# Fitting a Minibinder to a NUDIX Protein

The surface this binder covers runs from loops near the target's N-terminus, across strands rich in aromatic side chains, to helices bearing charged residues. The target is a NUDIX domain-containing protein from Verrucomicrobiota, and the binder is a 69-residue design with three helices. All structures here are computer models, and all binding outcomes are predictions drawn from them, not measurements.

Target sequence: MKSAPNHIKFCPSCGDCSIEPQDDVSVLCSTCGFELFFSPATSAAALIEDASGKLLVIKRNKEPSKGAFGLPGGFADPNETLENTLIREVKEEVNLNLVSWSFLGGWPNKYPFKSVIYSVVDTYFTAKVESFDGMDSCQEELQSIHFVDPDKIDPKEWAFPSLQNAIQLYLSQRNRSE

Starting binder: SRKEKYRKKAEEAYQQAREKAIEQGKSEKAIEGLKLQYESLKEIAESEDAGLEDLKFFLWEIMLQLQAQ

Here is the predicted structure of the unmutated complex.
């Protein structure tokens, strides 16, 4: 039987140490009946083109996925819309101001957190910035900013399967428009 | 720092959950359990190799587990 991945040691309702996986999506406390279903965490990320049609990407410089391309983005904060997540994460990671966005799609992904692999949903938006002035990898993280032609990137170089799917859809839509 | 922003938000979420449990008349064992669970998650999130993405996820996990009503 599959067990829900988790880091729960103490029941949040009664404090007892009798809370255990019930199935692949939930935990149950056998003492008090507290039950928690794990919803996937949700992220938002931005596909931003420059004037030549190249995509703004972030290249990881450490494991996991060292050398793979990601997009500016991240997990939604509590009580935050995905659009506000997008705006905040782009500002935080590359110091750019979005002026427009459009939902592209969402796909499942996995997030390893301290030896446990959680399910997440990554959402992707096409977006436009006011300007690239002041762009800065404001990152103390070991990542660098690049502009790449997404048509020229081997699909395996994208950091996540969700991103591979998003790029595929993005390219198909771009090929249909004027 | 941005890491400290997320640590602070997670602590605030825990304190709100604790205050609510007290208002609801939860037992001392239940209130201590909330603390122990928060501290367990915090210990994982604050290990030497935790990155910013881990702390953002930690906030999500705190909200999921401790803010469940």
């Amino acid at each position: 039987m599959k067990s829900a991945p988790n880091h729960i040691k103490f029941c949040p309702s009664c404090g007892d140490c009798s809370i255990e996986p019930q199935d692949d999506v939930s935990v149950l406390c056998s003492t008090c009946g507290f039950e928690l279903f794990f919803s996937p965490a949700t992220s938002a990320a931005a596909l931003i083109e420059d004037a030549s049609g190249k995509l703004l990407v972030i290249k990881r410089n450490k494991e996991p996925s060292k050398g793979a391309f990601g997009l500016p983005g991240g997990f939604a904060d509590p009580n935050e819309t995905l659009e506000n997540t997008l705006i905040r994460e782009v500002k935080e990671e590359v110091n750019l101001n979005l002026v427009s966005w459009s939902f592209l799609g969402g796909w499942p992904n996995k997030y390893p957190f301290k030896s446990v692999i959680y399910s997440v949903v990554d959402t992707y938006f096409t977006a436009k910035v006011e300007s690239f002035d002041g762009m800065d990898s404001c990152q103390e993280e070991l990542q660098s900013i690049h502009f790449v032609d997404p048509d020229k990137i081997d699909p395996k170089e994208w950091a996540f399967p969700s991103l591979q799917n998003a790029i595929q859809l993005y390219l198909s839509q771009r090929n249909r428009s004027e | 720092s941005r890491k400290e922003k997320y640590r602070k938000k997670a602590e605030e979420a825990y304190q709100q959950a604790r205050e609510k449990a007290i208002e609801q008349g939860k037992s001392e064992k239940a209130i201590e359990g909330l603390k122990l669970q928060y501290e367990s998650l915090k210990e994982i999130a604050e290990s030497e190799d935790a990155g910013l993405e881990d702390l953002k996820f930690f906030l999500w996990e705190i909200m999921l587990q401790l803010q469940a009503q």

Each round mutates the incumbent, meaning the best binder so far, and compares the variant with it.

## Round 1: Position 36

Binder Leu36, in helix 2, rests against target Phe10. If leucine 36 were changed to isoleucine, would binding suffer?

Prediction: Yes, severely. The variant cannot be placed reliably on the target. Isoleucine branches close to the backbone, which may spoil the fit against Phe10 or strain the helix.

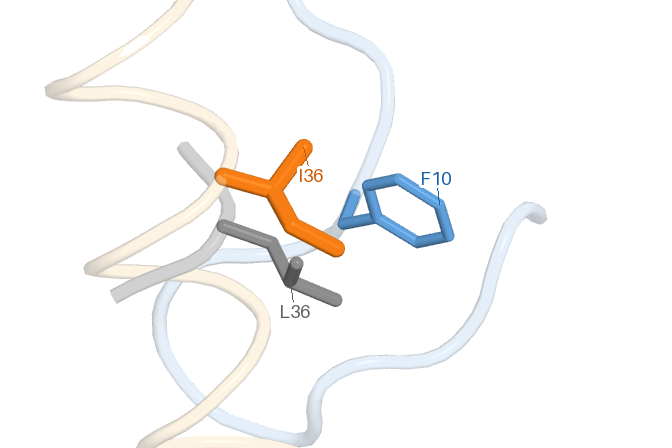
Leucine 36 to isoleucine beside target Phe10, with the old side chain gray, the new one orange and target residues blue. Only one of the repeated predictions is pictured each time, with dashes for its possible hydrogen bonds; the discussion ignores those that don't recur across predictions.

## Round 2: Position 26

Binder Lys26, in the loop before helix 2, hydrogen-bonds to target Ser13. True or false: the lysine 26 to threonine variant binds less tightly than the incumbent.

Prediction: True, it binds less tightly. Threonine makes no lasting contact, probably because it is too short. Minor contacts appear elsewhere, but binder Leu34 also loses target Pro12.

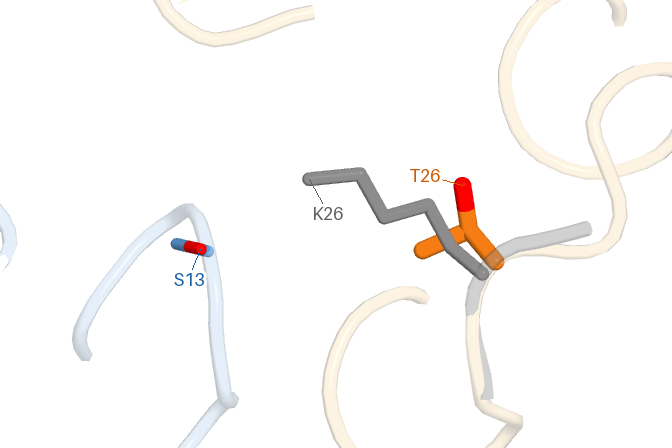
Lysine 26 to threonine, with target Ser13.

## Round 3: Positions 49 and 56

Binder Asp49, in the loop before helix 3, pairs with target Lys114. Binder Lys56, in helix 3, forms salt bridges with target Glu89 and Glu92, close to the like-charged Arg88. What is your verdict on aspartate 49 to glutamate plus lysine 56 to arginine: help, hindrance or neither?

Prediction: A major hindrance. No dependable complex emerges. Both mutations preserve charge, so side-chain length or shape may matter, though either could be responsible.

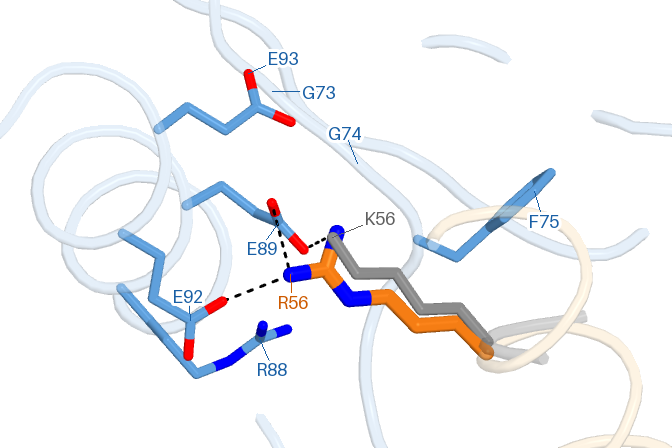
Lysine 56 to arginine, with target Phe75, Arg88, Glu89, Glu92 and Glu93.

## Round 4: Position 34

Binder Leu34, in helix 2, lies against target Pro12. If leucine 34 were changed to alanine, would binding suffer?

Prediction: Yes, it would. Alanine loses touch with Pro12, and the binder's links to target Ser13 and Arg60 disappear too. A methyl group seems too small to cover the proline ring.

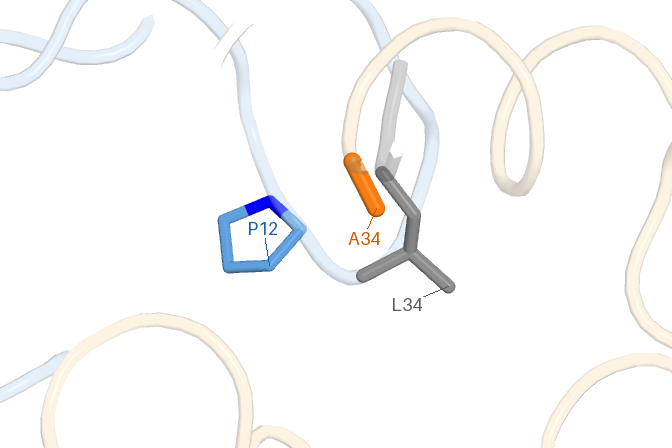
Leucine 34 to alanine, with target Pro12.

## Round 5: Position 2

Binder Arg2, at the start of helix 1, lies along target Glu92 and hydrogen-bonds to the backbone of Glu92 and Cys138. True or false: the arginine 2 to phenylalanine variant binds less tightly.

Prediction: True, much less tightly. Its position on the target becomes uncertain. A phenyl ring offers neither hydrogen-bond donors nor positive charge, which this acidic patch likely favors.

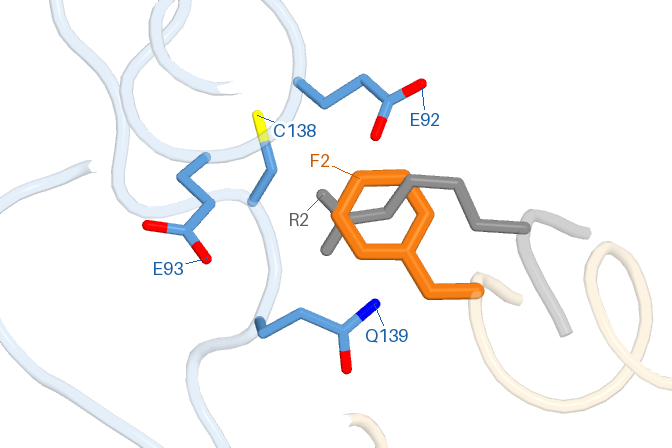
Arginine 2 to phenylalanine, with target Glu92, Glu93, Cys138 and Gln139.

## Round 6: Positions 33 and 36

In helix 2, binder Gly33 grazes target Phe10 and Gly15, while binder Leu36 sits against Phe10. Is glycine 33 to alanine with leucine 36 to glutamate a help, a hindrance or neither?

Prediction: A hindrance. Each new residue only brushes Phe10, and the binder loses hydrogen bonds to target His7, Arg88 and Glu92, despite some gains elsewhere. A carboxylate is plausibly a poor partner for the ring, but alanine may share the blame.

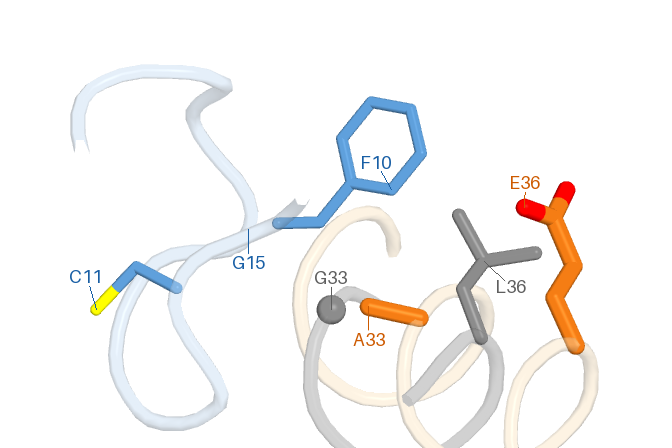
Glycine 33 to alanine and leucine 36 to glutamate, with target Phe10, Cys11 and Gly15.

## Round 7: Position 61

Binder Glu61, in helix 3, leans on target Tyr118. If glutamate 61 were changed to leucine, would binding suffer?

Prediction: No, it would hold roughly steady. Leucine touches target Phe113 as well as Tyr118, while binder Phe57 loses target Ala41. The charge appears dispensable, yet extra nonpolar contact brings no clear gain. The incumbent stays.

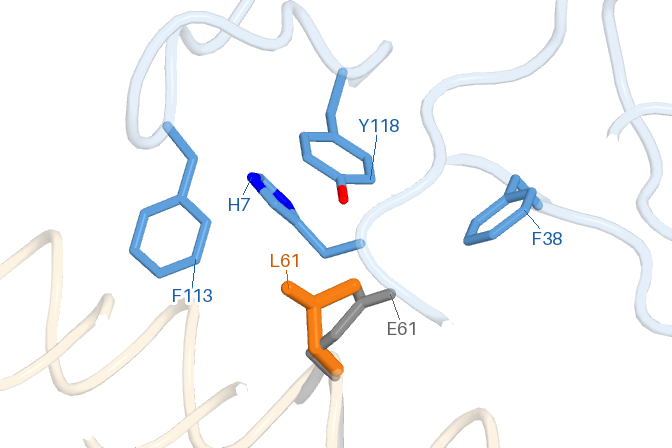
Glutamate 61 to leucine, with target His7, Phe38, Phe113 and Tyr118.

## Round 8: Positions 36 and 57

Binder Leu36 touches target Phe10. Binder Phe57, in helix 3, nestles among target Ala41, Phe75, Tyr111, Phe113 and Tyr118. True or false: leucine 36 to valine with phenylalanine 57 to tryptophan weakens binding.

Prediction: True, and greatly. The model finds no convincing arrangement. Tryptophan may crowd the aromatic pocket, but valine branches like the isoleucine of round 1 and could explain the loss alone.

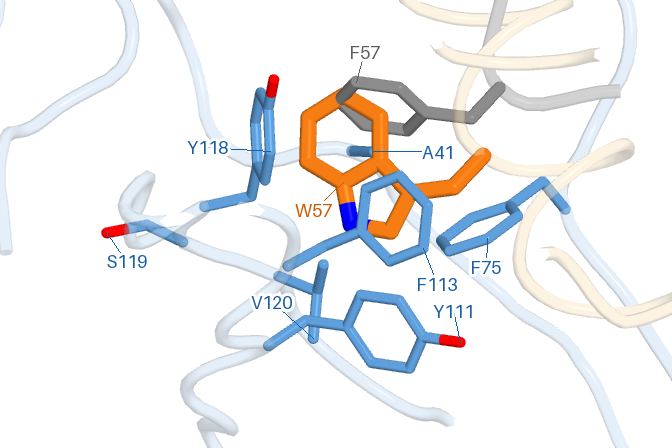
Phenylalanine 57 to tryptophan, with target Ala41, Phe75, Tyr111, Phe113 and Tyr118.

## Round 9: Positions 45 and 57

Binder Ala45, late in helix 2, just reaches target Phe113, part of the pocket around binder Phe57. How would you judge alanine 45 to aspartate plus phenylalanine 57 to isoleucine: help, hindrance or neither?

Prediction: A severe hindrance. No trustworthy binding mode is found. Aspartate may be unwelcome beside an aromatic ring, or isoleucine may fit the pocket badly; this round cannot separate them.

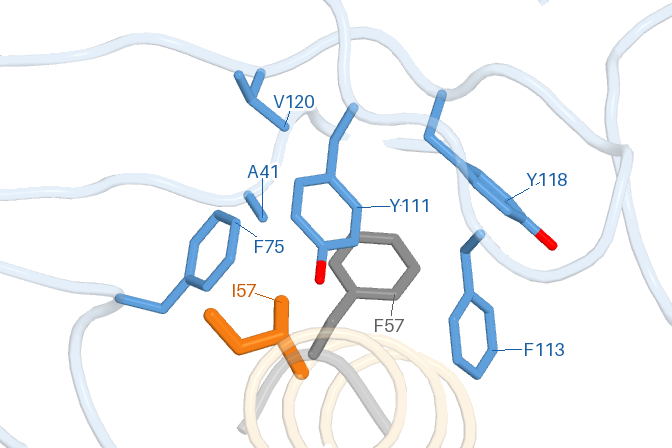
Phenylalanine 57 to isoleucine, overlaid on the incumbent's pose, with target Phe75, Tyr111, Phe113 and Tyr118.

## Round 10: Position 6

Binder Tyr6, in helix 1, hydrogen-bonds to target Arg88. If tyrosine 6 were changed to histidine, would binding suffer?

Prediction: Yes, badly. The complex can no longer be modelled with confidence. Histidine can form hydrogen bonds, but probably lacks the reach of tyrosine's hydroxyl.

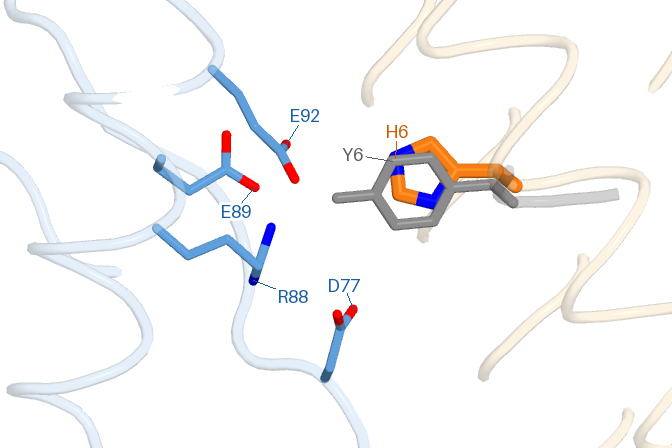
Tyrosine 6 to histidine, with target Asp77, Arg88, Glu89 and Glu92.

## Round 11: Position 52

Binder Leu52, early in helix 3, rests on target Glu141. True or false: the leucine 52 to serine variant binds less tightly.

Prediction: True, binding weakens. Serine hydrogen-bonds to Glu141, but binder Glu53 now sits near target Glu89 and Glu93, and contacts with target His7 and Pro12 are lost. New hydrogen bonds may not repay the loss of a longer side chain.

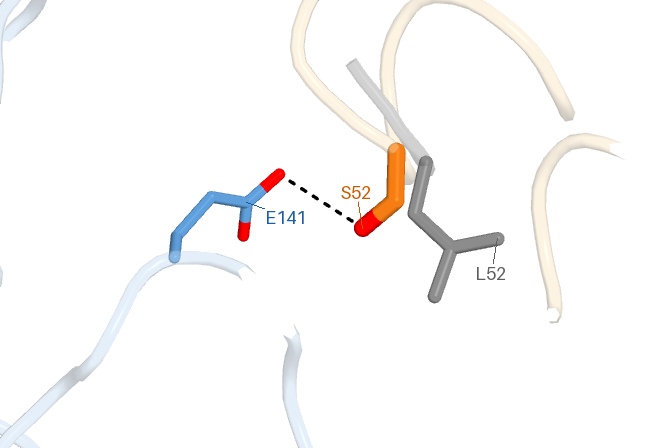
Leucine 52 to serine, with target Glu141.

## Round 12: Positions 2 and 64

Binder Arg2 hydrogen-bonds to the backbone of target Glu92 and Cys138. Binder Leu64, in helix 3, meets target Leu36 and Phe38. Does arginine 2 to leucine with leucine 64 to tyrosine help, hinder or do neither?

Prediction: It hinders greatly. The binder finds no well-defined seat. As in round 5, losing arginine could suffice, so little can be inferred about the bulkier tyrosine.

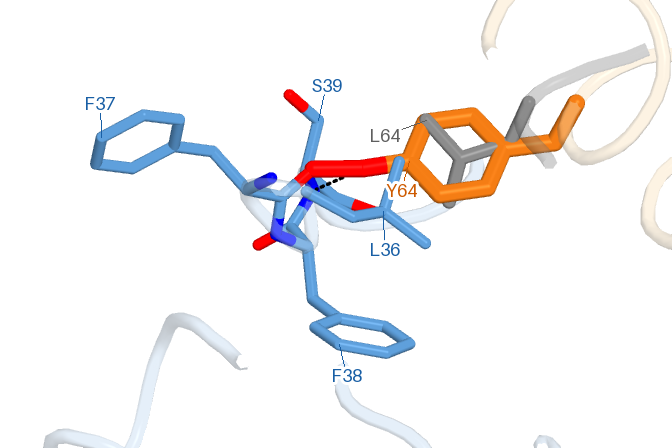
Leucine 64 to tyrosine, with target Leu36, Phe37, Phe38 and Ser39.

## Round 13: Positions 37 and 61

Binder Gln37, in helix 2, touches target Ile8 and hydrogen-bonds to the backbone of His7, Lys9 and Phe10. Binder Glu61 leans on target Tyr118. If glutamine 37 became asparagine and glutamate 61 became methionine, would binding suffer?

Prediction: No, it would actually improve. Asparagine keeps the backbone bonds to Lys9 and Phe10 and lies against Phe10. Methionine spans target His7, Ile8 and Tyr118, and binder Leu41 gains His7. The shorter amide and flexible methionine may fit together more snugly, though neither is tested alone. Both mutations enter the new incumbent.

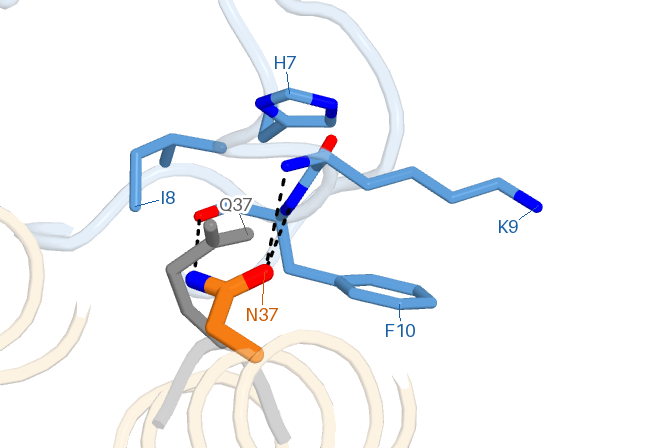
Glutamine 37 to asparagine, with target His7, Ile8, Lys9 and Phe10.

## Round 14: Positions 50 and 57

Binder Ala50, in the loop before helix 3, skims target Lys62. Binder Phe57 contacts target Phe75, Tyr111, Phe113 and Tyr118. True or false: alanine 50 to glutamine with phenylalanine 57 to leucine weakens binding.

Prediction: True, the variant binds less tightly. Glutamine only grazes target Lys62 and Lys114, and leucine misses Phe113. Binder Asp54 loses its hydrogen bonds to Tyr111, though binder Glu53 gains one. Leucine may underfill the pocket, but its effect is not isolated.

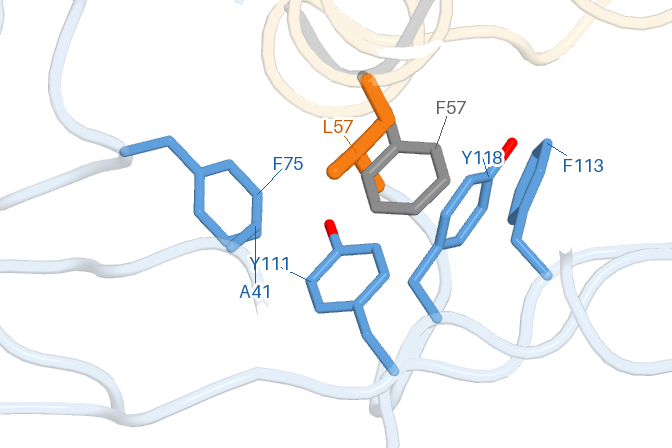
Phenylalanine 57 to leucine, with target Phe75, Tyr111, Phe113 and Tyr118.

## Round 15: Position 60

In the incumbent, binder Trp60 in helix 3 makes only glancing contact with target Phe38, Ser39, Ala41 and Tyr118. What is your verdict on tryptophan 60 to arginine: help, hindrance or neither?

Prediction: A help. Arginine hydrogen-bonds to the backbone of target Ser39 and Pro40 and rests against Ala41. Its long, flexible chain likely delivers donors to carbonyl groups that the rigid indole leaves unused. This variant becomes the incumbent.

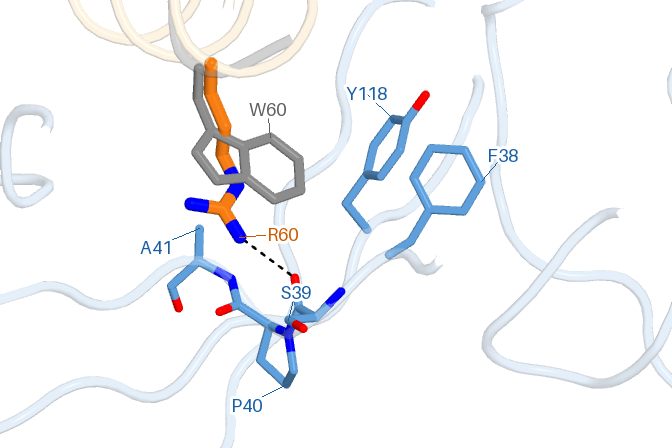
Tryptophan 60 to arginine, with target Phe38, Ser39, Pro40, Ala41 and Tyr118.

## Round 16: Positions 44 and 57

Binder Ile44, in helix 2, touches target Phe113 and Lys114, while binder Phe57 occupies the aromatic pocket. If isoleucine 44 became leucine and phenylalanine 57 became methionine, would binding suffer?

Prediction: No, it would get stronger. Leucine keeps Lys114 and trades Phe113 for target His7. Methionine retains target Phe75, Tyr111, Phe113 and Tyr118, perhaps by flexing to fit among them, and binder Arg60 adds a hydrogen bond to target Ser39. Either mutation could drive the gain, and both are carried forward.

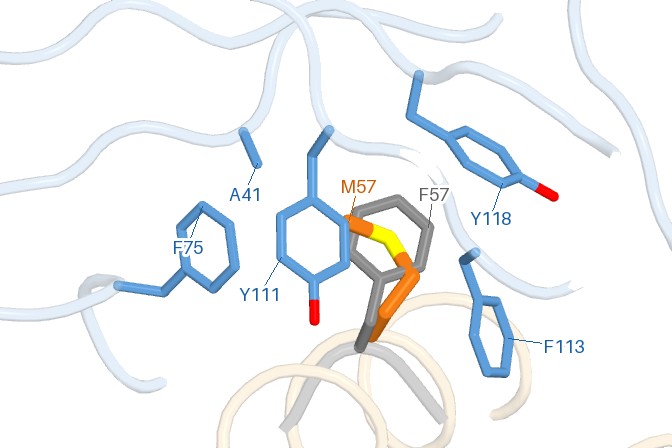
Phenylalanine 57 to methionine, with target Phe75, Tyr111, Phe113 and Tyr118.

## Round 17: Positions 41 and 44

In helix 2, binder Leu41 and Leu44 both touch target His7, and Leu44 also meets target Lys114. True or false: leucine 41 to lysine with leucine 44 to valine weakens binding.

Prediction: True, by a wide margin. Lysine adds hydrogen bonds to His7, but valine has no persistent target contact. Lost packing or the cost of burying a charge may contribute, though the contacts do not fully explain so large a drop.

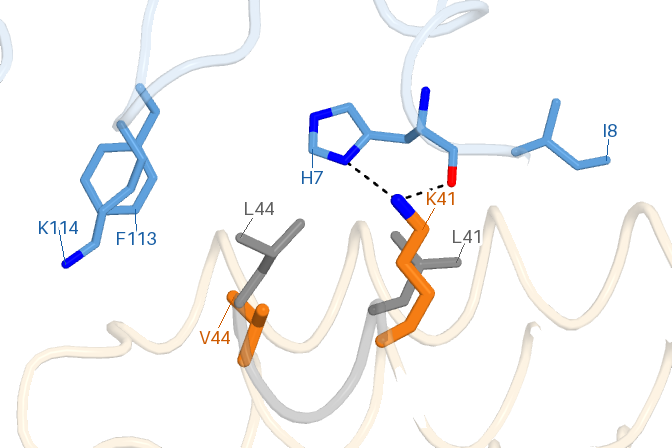
Leucine 41 to lysine and leucine 44 to valine, with target His7, Ile8, Phe113 and Lys114.

## Round 18: Positions 41 and 52

Binder Leu41 touches target His7, and binder Leu52 rests on target Glu141. Is leucine 41 to isoleucine with leucine 52 to lysine a help, a hindrance or neither?

Prediction: Neither, really. Isoleucine keeps His7, and lysine forms salt bridges with target Glu89 and Glu93. However, binder Arg2 swaps Glu89 for Glu141, while binder Lys5 and Tyr6 lose their bonds to target Glu92 and Arg88. Gains and losses seem to cancel, and the incumbent stays.

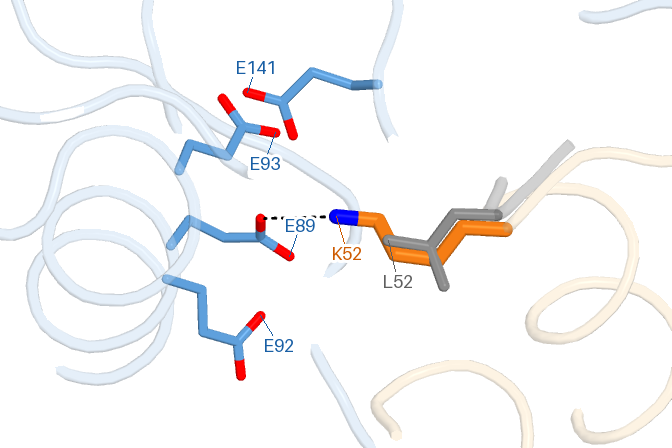
Leucine 52 to lysine, with target Glu89, Glu92, Glu93 and Glu141.

## The overall best design

The best design comes from round 16. It carries glutamine 37 to asparagine, isoleucine 44 to leucine, phenylalanine 57 to methionine, tryptophan 60 to arginine and glutamate 61 to methionine. Its interface is modelled with confidence, and its predicted binding is far better than the starting binder's.

Final binder: SRKEKYRKKAEEAYQQAREKAIEQGKSEKAIEGLKLNYESLKELAESEDAGLEDLKMFLRMIMLQLQAQ

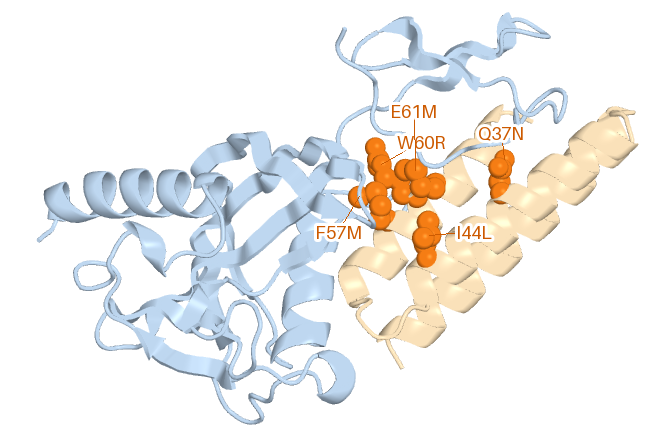
The final complex, with the target pale blue, the binder pale orange and side chains that differ from the start as orange spheres.

## What this target wants

At the target's charged patch, the predictions favor binder Arg2 reaching Glu89, Glu92 and Glu93, and binder Tyr6 bonding to Asp77 and Arg88. Binder Lys56 and Asp49 supply further salt bridges, to target Glu89 and Lys114.

Along the target's N-terminal loops, they favor leucines at binder positions 34, 36, 41 and 44, covering target Pro12, Phe10 and His7. An amide at binder position 37 bonds to the target backbone, with asparagine in the best design.

In helix 3, they favor a flexible nonpolar side chain at 57 among the target's aromatic rings, with methionine at 61 against target Tyr118, although both methionines arrive with other mutations. The clearest single gain is arginine at 60, bonding to target Ser39 and Pro40.

The predictions disfavor nonpolar residues at binder position 2, histidine at 6, branching near the backbone at 36, and short side chains at 26, 34, 52 and probably 44. New hydrogen bonds or salt bridges appear to pay only when the surrounding contacts survive.